A phenylalanine on a helix of the target, a sulfurtransferase, was the landmark of this site: the framework, CDR2 and CDR3 of a nanobody binder all met there. Nothing here rests on binding measurements; structures and outcomes alike were computed.

The target: MTSIKTIQCEDVPALLAQHDTLILDCRDLGDYRNGHMDGAMHSHDDLVEGLIRRGDKSRTMLIYCYSDHRSEHLTEFFTGFGFGSVYNLAGGYNRWQQQGQESGHG

The starting nanobody: EVQLVESGGGLVQAGGSLRLSCAASGFTVSSNTMGWYRQAPGKQRVVVASIFSTGTTIYANSVKGRFTISRDNAKNTVYLQMNSLKPEDTAVYYCARGGFSGGWDDYSWGQGTQVTVSS

Predicted complex (target, then binder):
Amino acid sequence: MTSIKTIQCEDVPALLAQHDTLILDCRDLGDYRNGHMDGAMHSHDDLVEGLIRRGDKSRTMLIYCYSDHRSEHLTEFFTGFGFGSVYNLAGGYNRWQQQGQESGHG
Amino acid sequence: EVQLVESGGGLVQAGGSLRLSCAASGFTVSSNTMGWYRQAPGKQRVVVASIFSTGTTIYANSVKGRFTISRDNAKNTVYLQMNSLKPEDTAVYYCARGGFSGGWDDYSWGQGTQVTVSS
Repeated sequence: MTSIKTIQCEDVPALLAQHDTLILDCRDLGDYRNGHMDGAMHSHDDLVEGLIRRGDKSRTMLIYCYSDHRSEHLTEFFTGFGFGSVYNLAGGYNRWQQQGQESGHG
Repeated sequence: EVQLVESGGGLVQAGGSLRLSCAASGFTVSSNTMGWYRQAPGKQRVVVASIFSTGTTIYANSVKGRFTISRDNAKNTVYLQMNSLKPEDTAVYYCARGGFSGGWDDYSWGQGTQVTVSS
């Protein structure tokens, strides 16, 4: 079976500290431009094609959209073409923003 | 209105060949990433082959060298040529338009076509 994994917002800092992680934002381009996770790239078709064709498939991927349901398809797509460590962000960007607002001393 | 209609499935002996077709309407096949997926009984649906709008093709390792995805832009149709079929290829095959951003409304499926490979 695939190695598709869901990660909670609280665990993302540890993931990023331990791995050279590709972060993909699969929301609308306009929303991506208005604000996104630090270091996230927008998952436009050219980027996805390039990653599938030439990317290091041993790298960890973190994929998010507005919520977790919508990024699952892209997670399945990368996993199906050989990426071994693909994480879907639980609650998506919506929850990430909420955690950022609450995490001052957390 | 987006519609995808798969056809060409059937029963075939191991080592045989089938060609699946996916007739698309409501959008232009050549302007979209298109894919073939399959779902074996009791398993999750998985991608088998994809063709990007650029024409670049990619394949799951389990079918590489045996399956070929292609498209006929004049007919707005995507094909999956399946050669050297194995019993493990038995599944319902689905054609899908995939969007990678901009919401999941661009992600459309057909009804599927059954492929059964007997030994």

Numbering ran sequentially along each chain, without an antibody scheme. Our landmark was target F77, with I52, L74 and F81 as hydrophobic neighbors. Nearby, the target offered acidic D45 and E49, basic R53 and R70, and loops carrying C26, H42 and S43. Each variant was built on, and compared with, the best design so far, which we will call the template.

## F52->H

Carrying F52->H, the nanobody was predicted to bind far more weakly than the template. In CDR2, the phenylalanine had rested against target E49 and F77. Histidine, a smaller and more polar ring, may have suited that surface poorly, but the variant could not be placed reliably, so its contacts remained unknown.

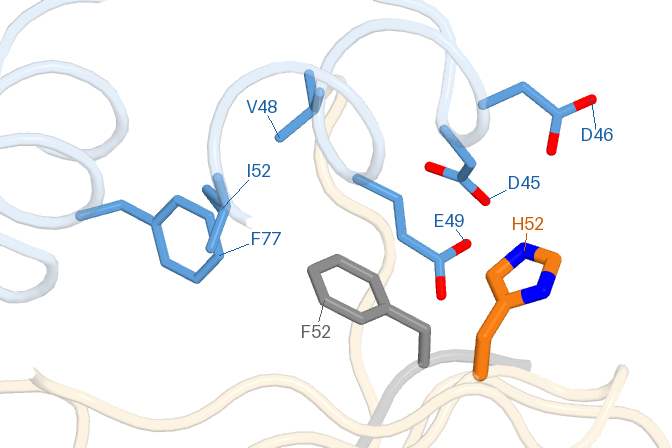
F52->H near target V48, E49, I52 and F77, with the old side chain in gray, the new one in orange and target residues in blue. These views use one predicted model apiece and draw its polar contacts as dashes; the description keeps to bonds found in a majority of the models.

## W104->G

With W104->G, predicted binding moved upward. This CDR3 tryptophan had lain against target C26, R70, H73 and L74, whereas glycine only grazed R70. Lost packing hardly explained a gain; perhaps the loop settled more comfortably without the bulky ring. This variant became the template.

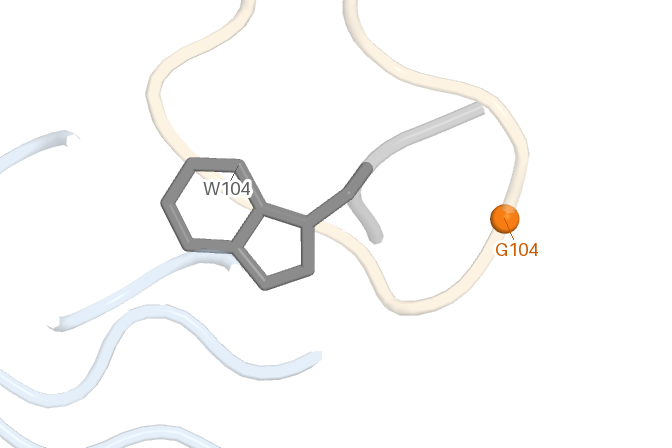
W104->G, with the old binder laid onto the new pose and no target residue near enough to draw.

## F52->K

F52->K made what was expected to be a far poorer binder than the template, and no trustworthy pose emerged. You might have hoped that lysine would pair with target E49. But the ring it displaced had also met target F77, and together with the histidine result, this suggested a need for a hydrophobic side chain.

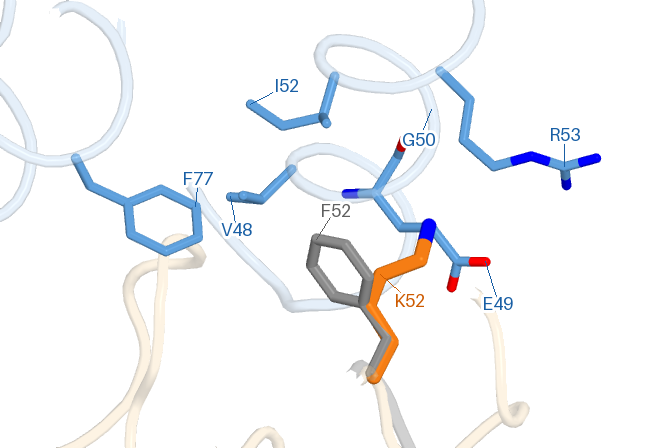
F52->K, laid onto the earlier design's pose, near target E49, I52, R53 and F77.

## S101->D

Under S101->D, the modelled interface became neither stronger nor weaker. The CDR3 serine had sat against target C26 and H42, while aspartate hydrogen-bonded to H42 through its backbone. One interaction may have offset the other, and the template kept serine.

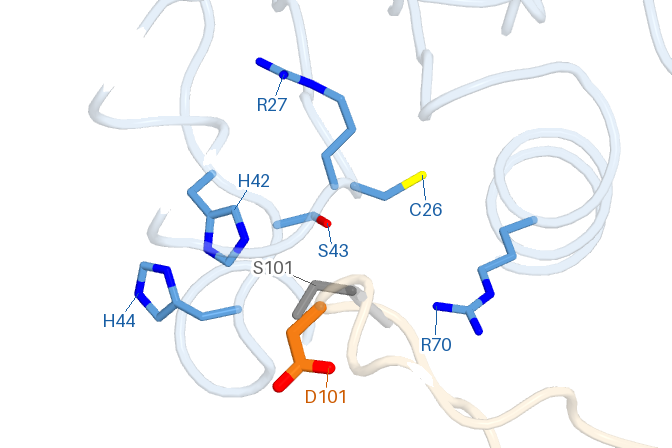
S101->D beside target C26, H42, S43 and R70.

## T33->N

Think of T33->N as a replacement that was neutral for predicted binding. In CDR1, threonine had only brushed target D45, and asparagine reached it with a hydrogen bond. Such a bond may merely have repaid the cost of displacing water. The template stayed as it was.

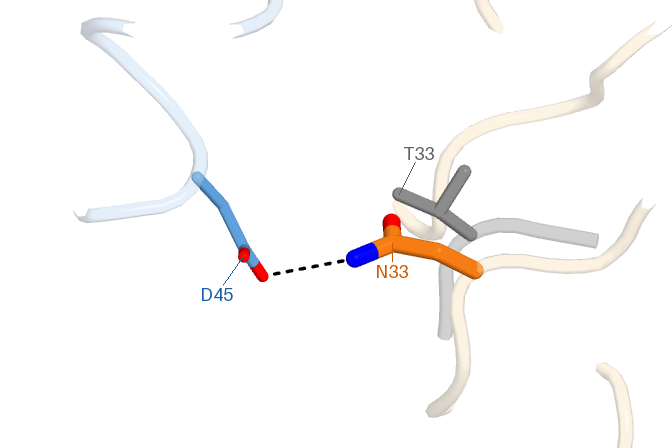
T33->N beside target D45.

## S101->M

Carrying S101->M, the nanobody was predicted to be a weaker binder than the template. Methionine kept serine's contact with target H42 but exchanged C26 for H44. The longer side chain possibly fitted less well between these target loops, and it was not retained.

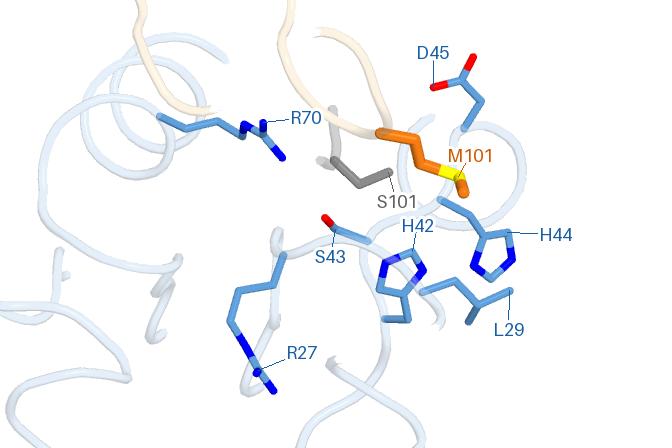
S101->M among target R27, H42, S43 and H44.

## G102->F

For G102->F, the direction of computed binding was downward. The CDR3 main chain still hydrogen-bonded to that of target C26, but lost its bond to target R70, while binder F100 gained packing against target S43. Glycine allows backbone shapes that larger residues resist, which may have mattered here.

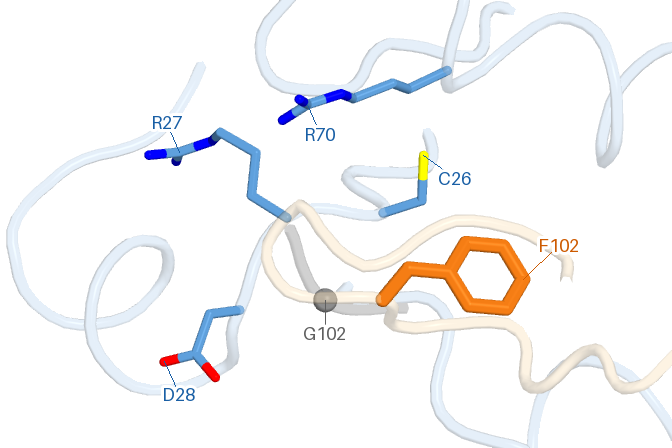
G102->F near target C26, R27, D28 and R70.

## T54->L

T54->L gave a poorer binder than the template, by prediction. This CDR2 threonine had formed a hydrogen bond with target E49, and leucine found no lasting contact at all. A purely hydrocarbon side chain presumably had little to offer a carboxylate.

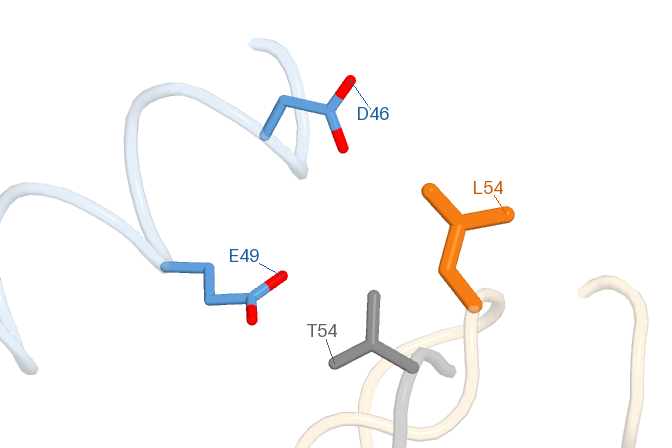
T54->L near target D46 and E49.

## G104->Y

Under G104->Y, the modelled interface became weaker. Tyrosine merely skimmed target R70, just as glycine had, so the contacts gave no explanation. Still, both aromatic residues tried here had ranked below glycine, hinting that this part of CDR3 preferred flexibility or little bulk.

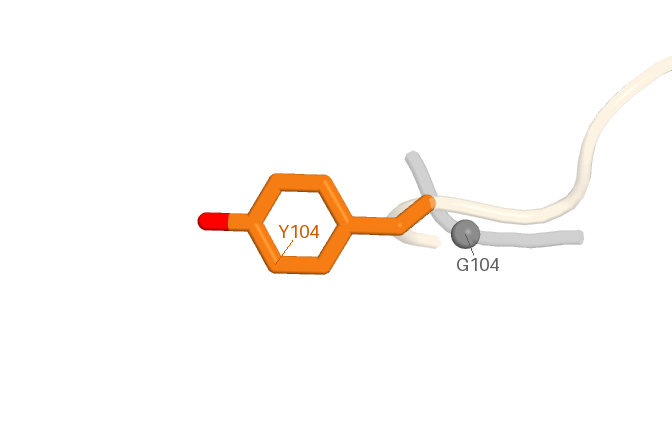
G104->Y, with no target residue close enough to show.

## Y107->W

Y107->W counted as an upgrade to predicted binding. The CDR3 tyrosine had leaned on target R70 and H73; tryptophan covered H73, L74 and our landmark F77. Its broader, less polar ring system plausibly suited the hydrophobic face of that helix. It joined G104 in the template.

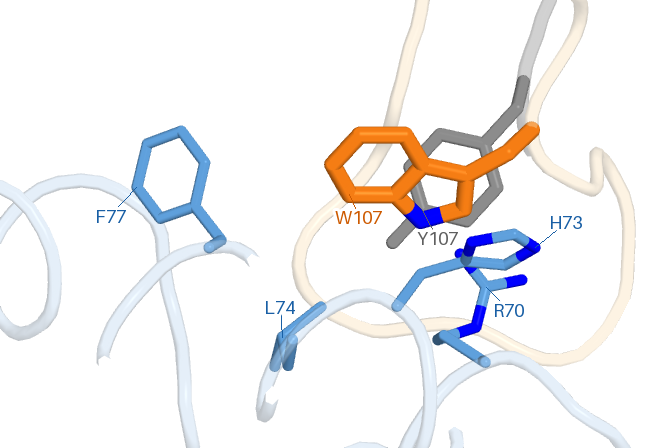
Y107->W against target R70, H73, L74 and F77.

## G103->R

Carrying G103->R, the nanobody was expected to bind more strongly than the template. In CDR3, glycine had scarcely reached target D28, Y66 and R70. Arginine lay against D28 and Y66 and formed a salt bridge with D28, a likely source of the gain.

Contacts shifted elsewhere too. Binder T57 and S101 gained hydrogen bonds to target R53 and S43, respectively, and binder I58 met target F77. Meanwhile, binder S50 left target F81, and binder T54 and T56 lost their hydrogen bonds to target E49, which therefore seemed dispensable in this setting. R103 was carried forward.

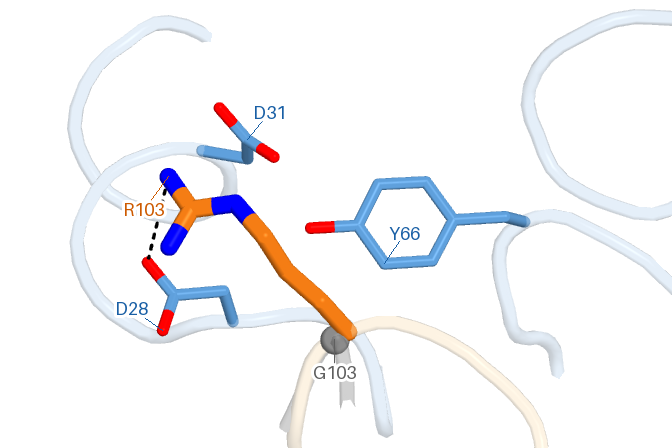
G103->R with target D28, D31 and Y66.

## Y59->I

With Y59->I, computed binding showed no real movement. Tyrosine and isoleucine alike made only glancing contact with target F81, so this CDR2 position probably lay too near the rim to matter much. The template kept tyrosine.

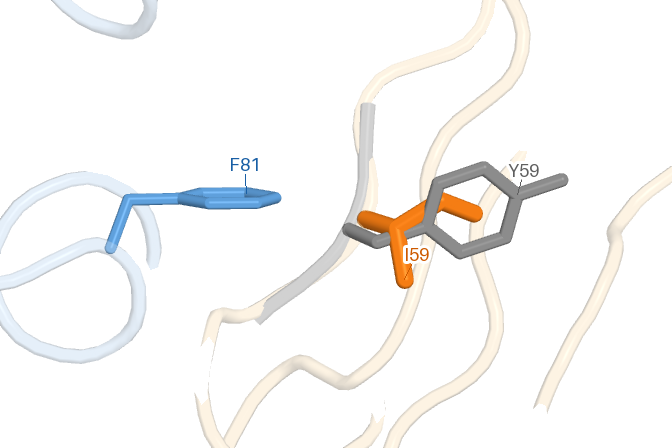
Y59->I beside target F81.

## W107->D

W107->D produced a binder predicted to be much poorer than the template. By now the tryptophan rested on target H73, and aspartate held no stable contact. Binder Y37, T57 and S101 also lost interactions with target E76, R53 and S43, respectively, although binder T54 regained its bond to target E49. A short, charged group apparently could not stand in for an aromatic surface.

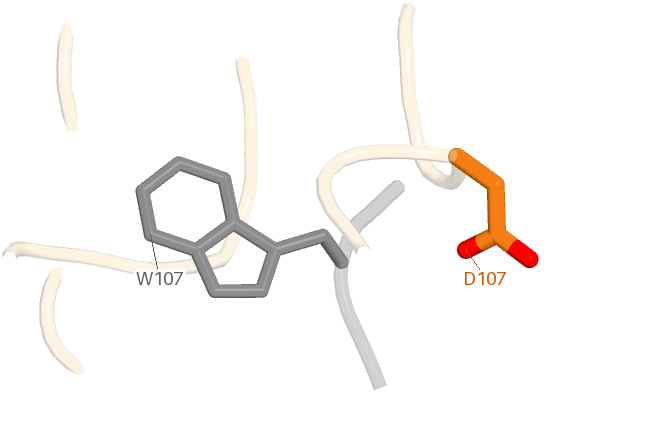
W107->D, with the old binder laid onto the new pose and no target residue within drawing distance.

## G99->K

Under G99->K, the interface kept about the same modelled strength. Both residues bonded to target R70 through the CDR3 backbone, perhaps explaining the tolerance. In CDR2, S50 and F52 gained contacts while T56, T57 and I58 lost some. Lysine was not carried forward.

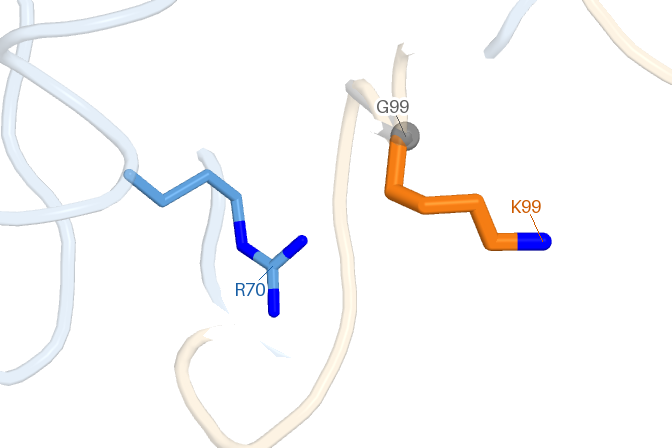
G99->K beside target R70.

## F100->T

F100->T amounted to a large downgrade to predicted binding. The CDR3 phenylalanine had nestled among target D45, V48, L74 and F77. Threonine preserved the backbone bond to target S43, touched V48 and added a hydrogen bond to D45, but no longer reached L74 or F77. With mixed gains and losses elsewhere, the likeliest reading was that a polar bond could not repay the missing hydrophobic packing.

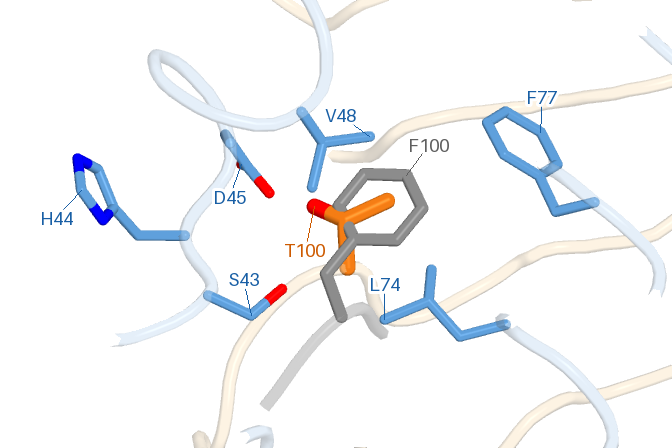
F100->T among target S43, D45, V48, L74 and F77.

## S101->T

Carrying S101->T, the nanobody was predicted to bind far more weakly than the template. Threonine still touched target H42, but lost serine's contact with target C26 and its hydrogen bond to the backbone of target S43. Binder T57 also let go of target R53. The extra methyl group, branching close to the main chain, may have crowded a snug site.

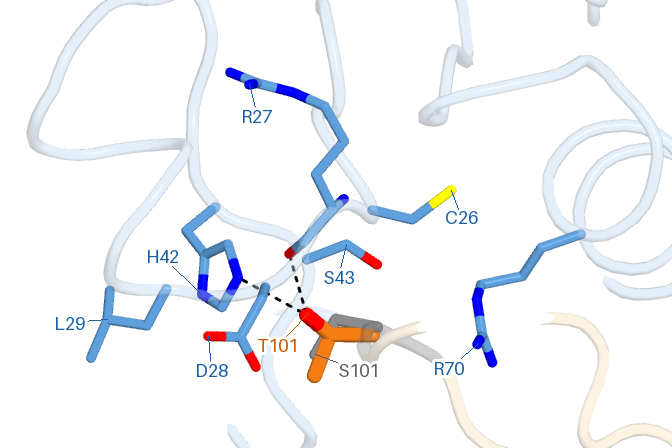
S101->T among target C26, H42, S43 and R70.

## What the predictions favored

The best design overall carried G103->R + W104->G + Y107->W. It ranked far above the start in predicted binding, and its interface was modelled with confidence.

Its sequence: EVQLVESGGGLVQAGGSLRLSCAASGFTVSSNTMGWYRQAPGKQRVVVASIFSTGTTIYANSVKGRFTISRDNAKNTVYLQMNSLKPEDTAVYYCARGGFSGRGDDWSWGQGTQVTVSS

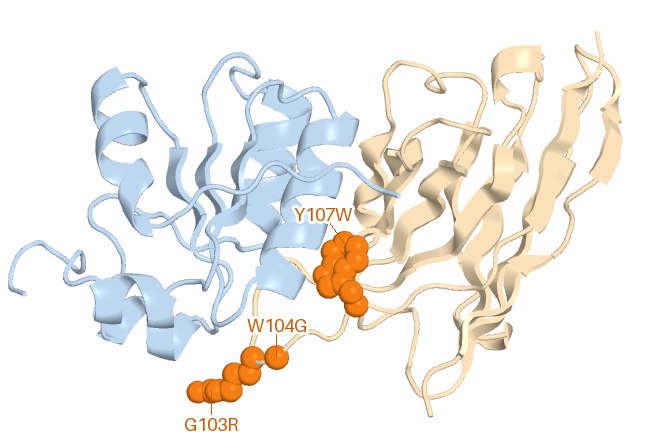
The whole final complex, with the target in pale blue, the binder in pale orange and side chains that differ from the start as orange spheres.

So what did this target want? Against its helices, the predictions favored aromatic binder residues: F100 among target V48, L74 and F77, F52 against target E49, and W107 on target H73. Binder V47 and I58 added hydrophobic cover over target F77 and F81, though neither was varied.

Along the target's loops and around its R70, they favored small CDR3 residues with a well-placed positive charge. That meant serine at 101, where aspartate was tolerated in an earlier template, glycine at 102 and 104, and arginine at 103 facing target D28.

The choices to avoid in the binder, by these predictions, were polar or charged substitutes for the rings at 52, 100 and 107, threonine or methionine at 101, aromatic bulk at 102 or 104, and leucine at 54 beside the target's acidic E49.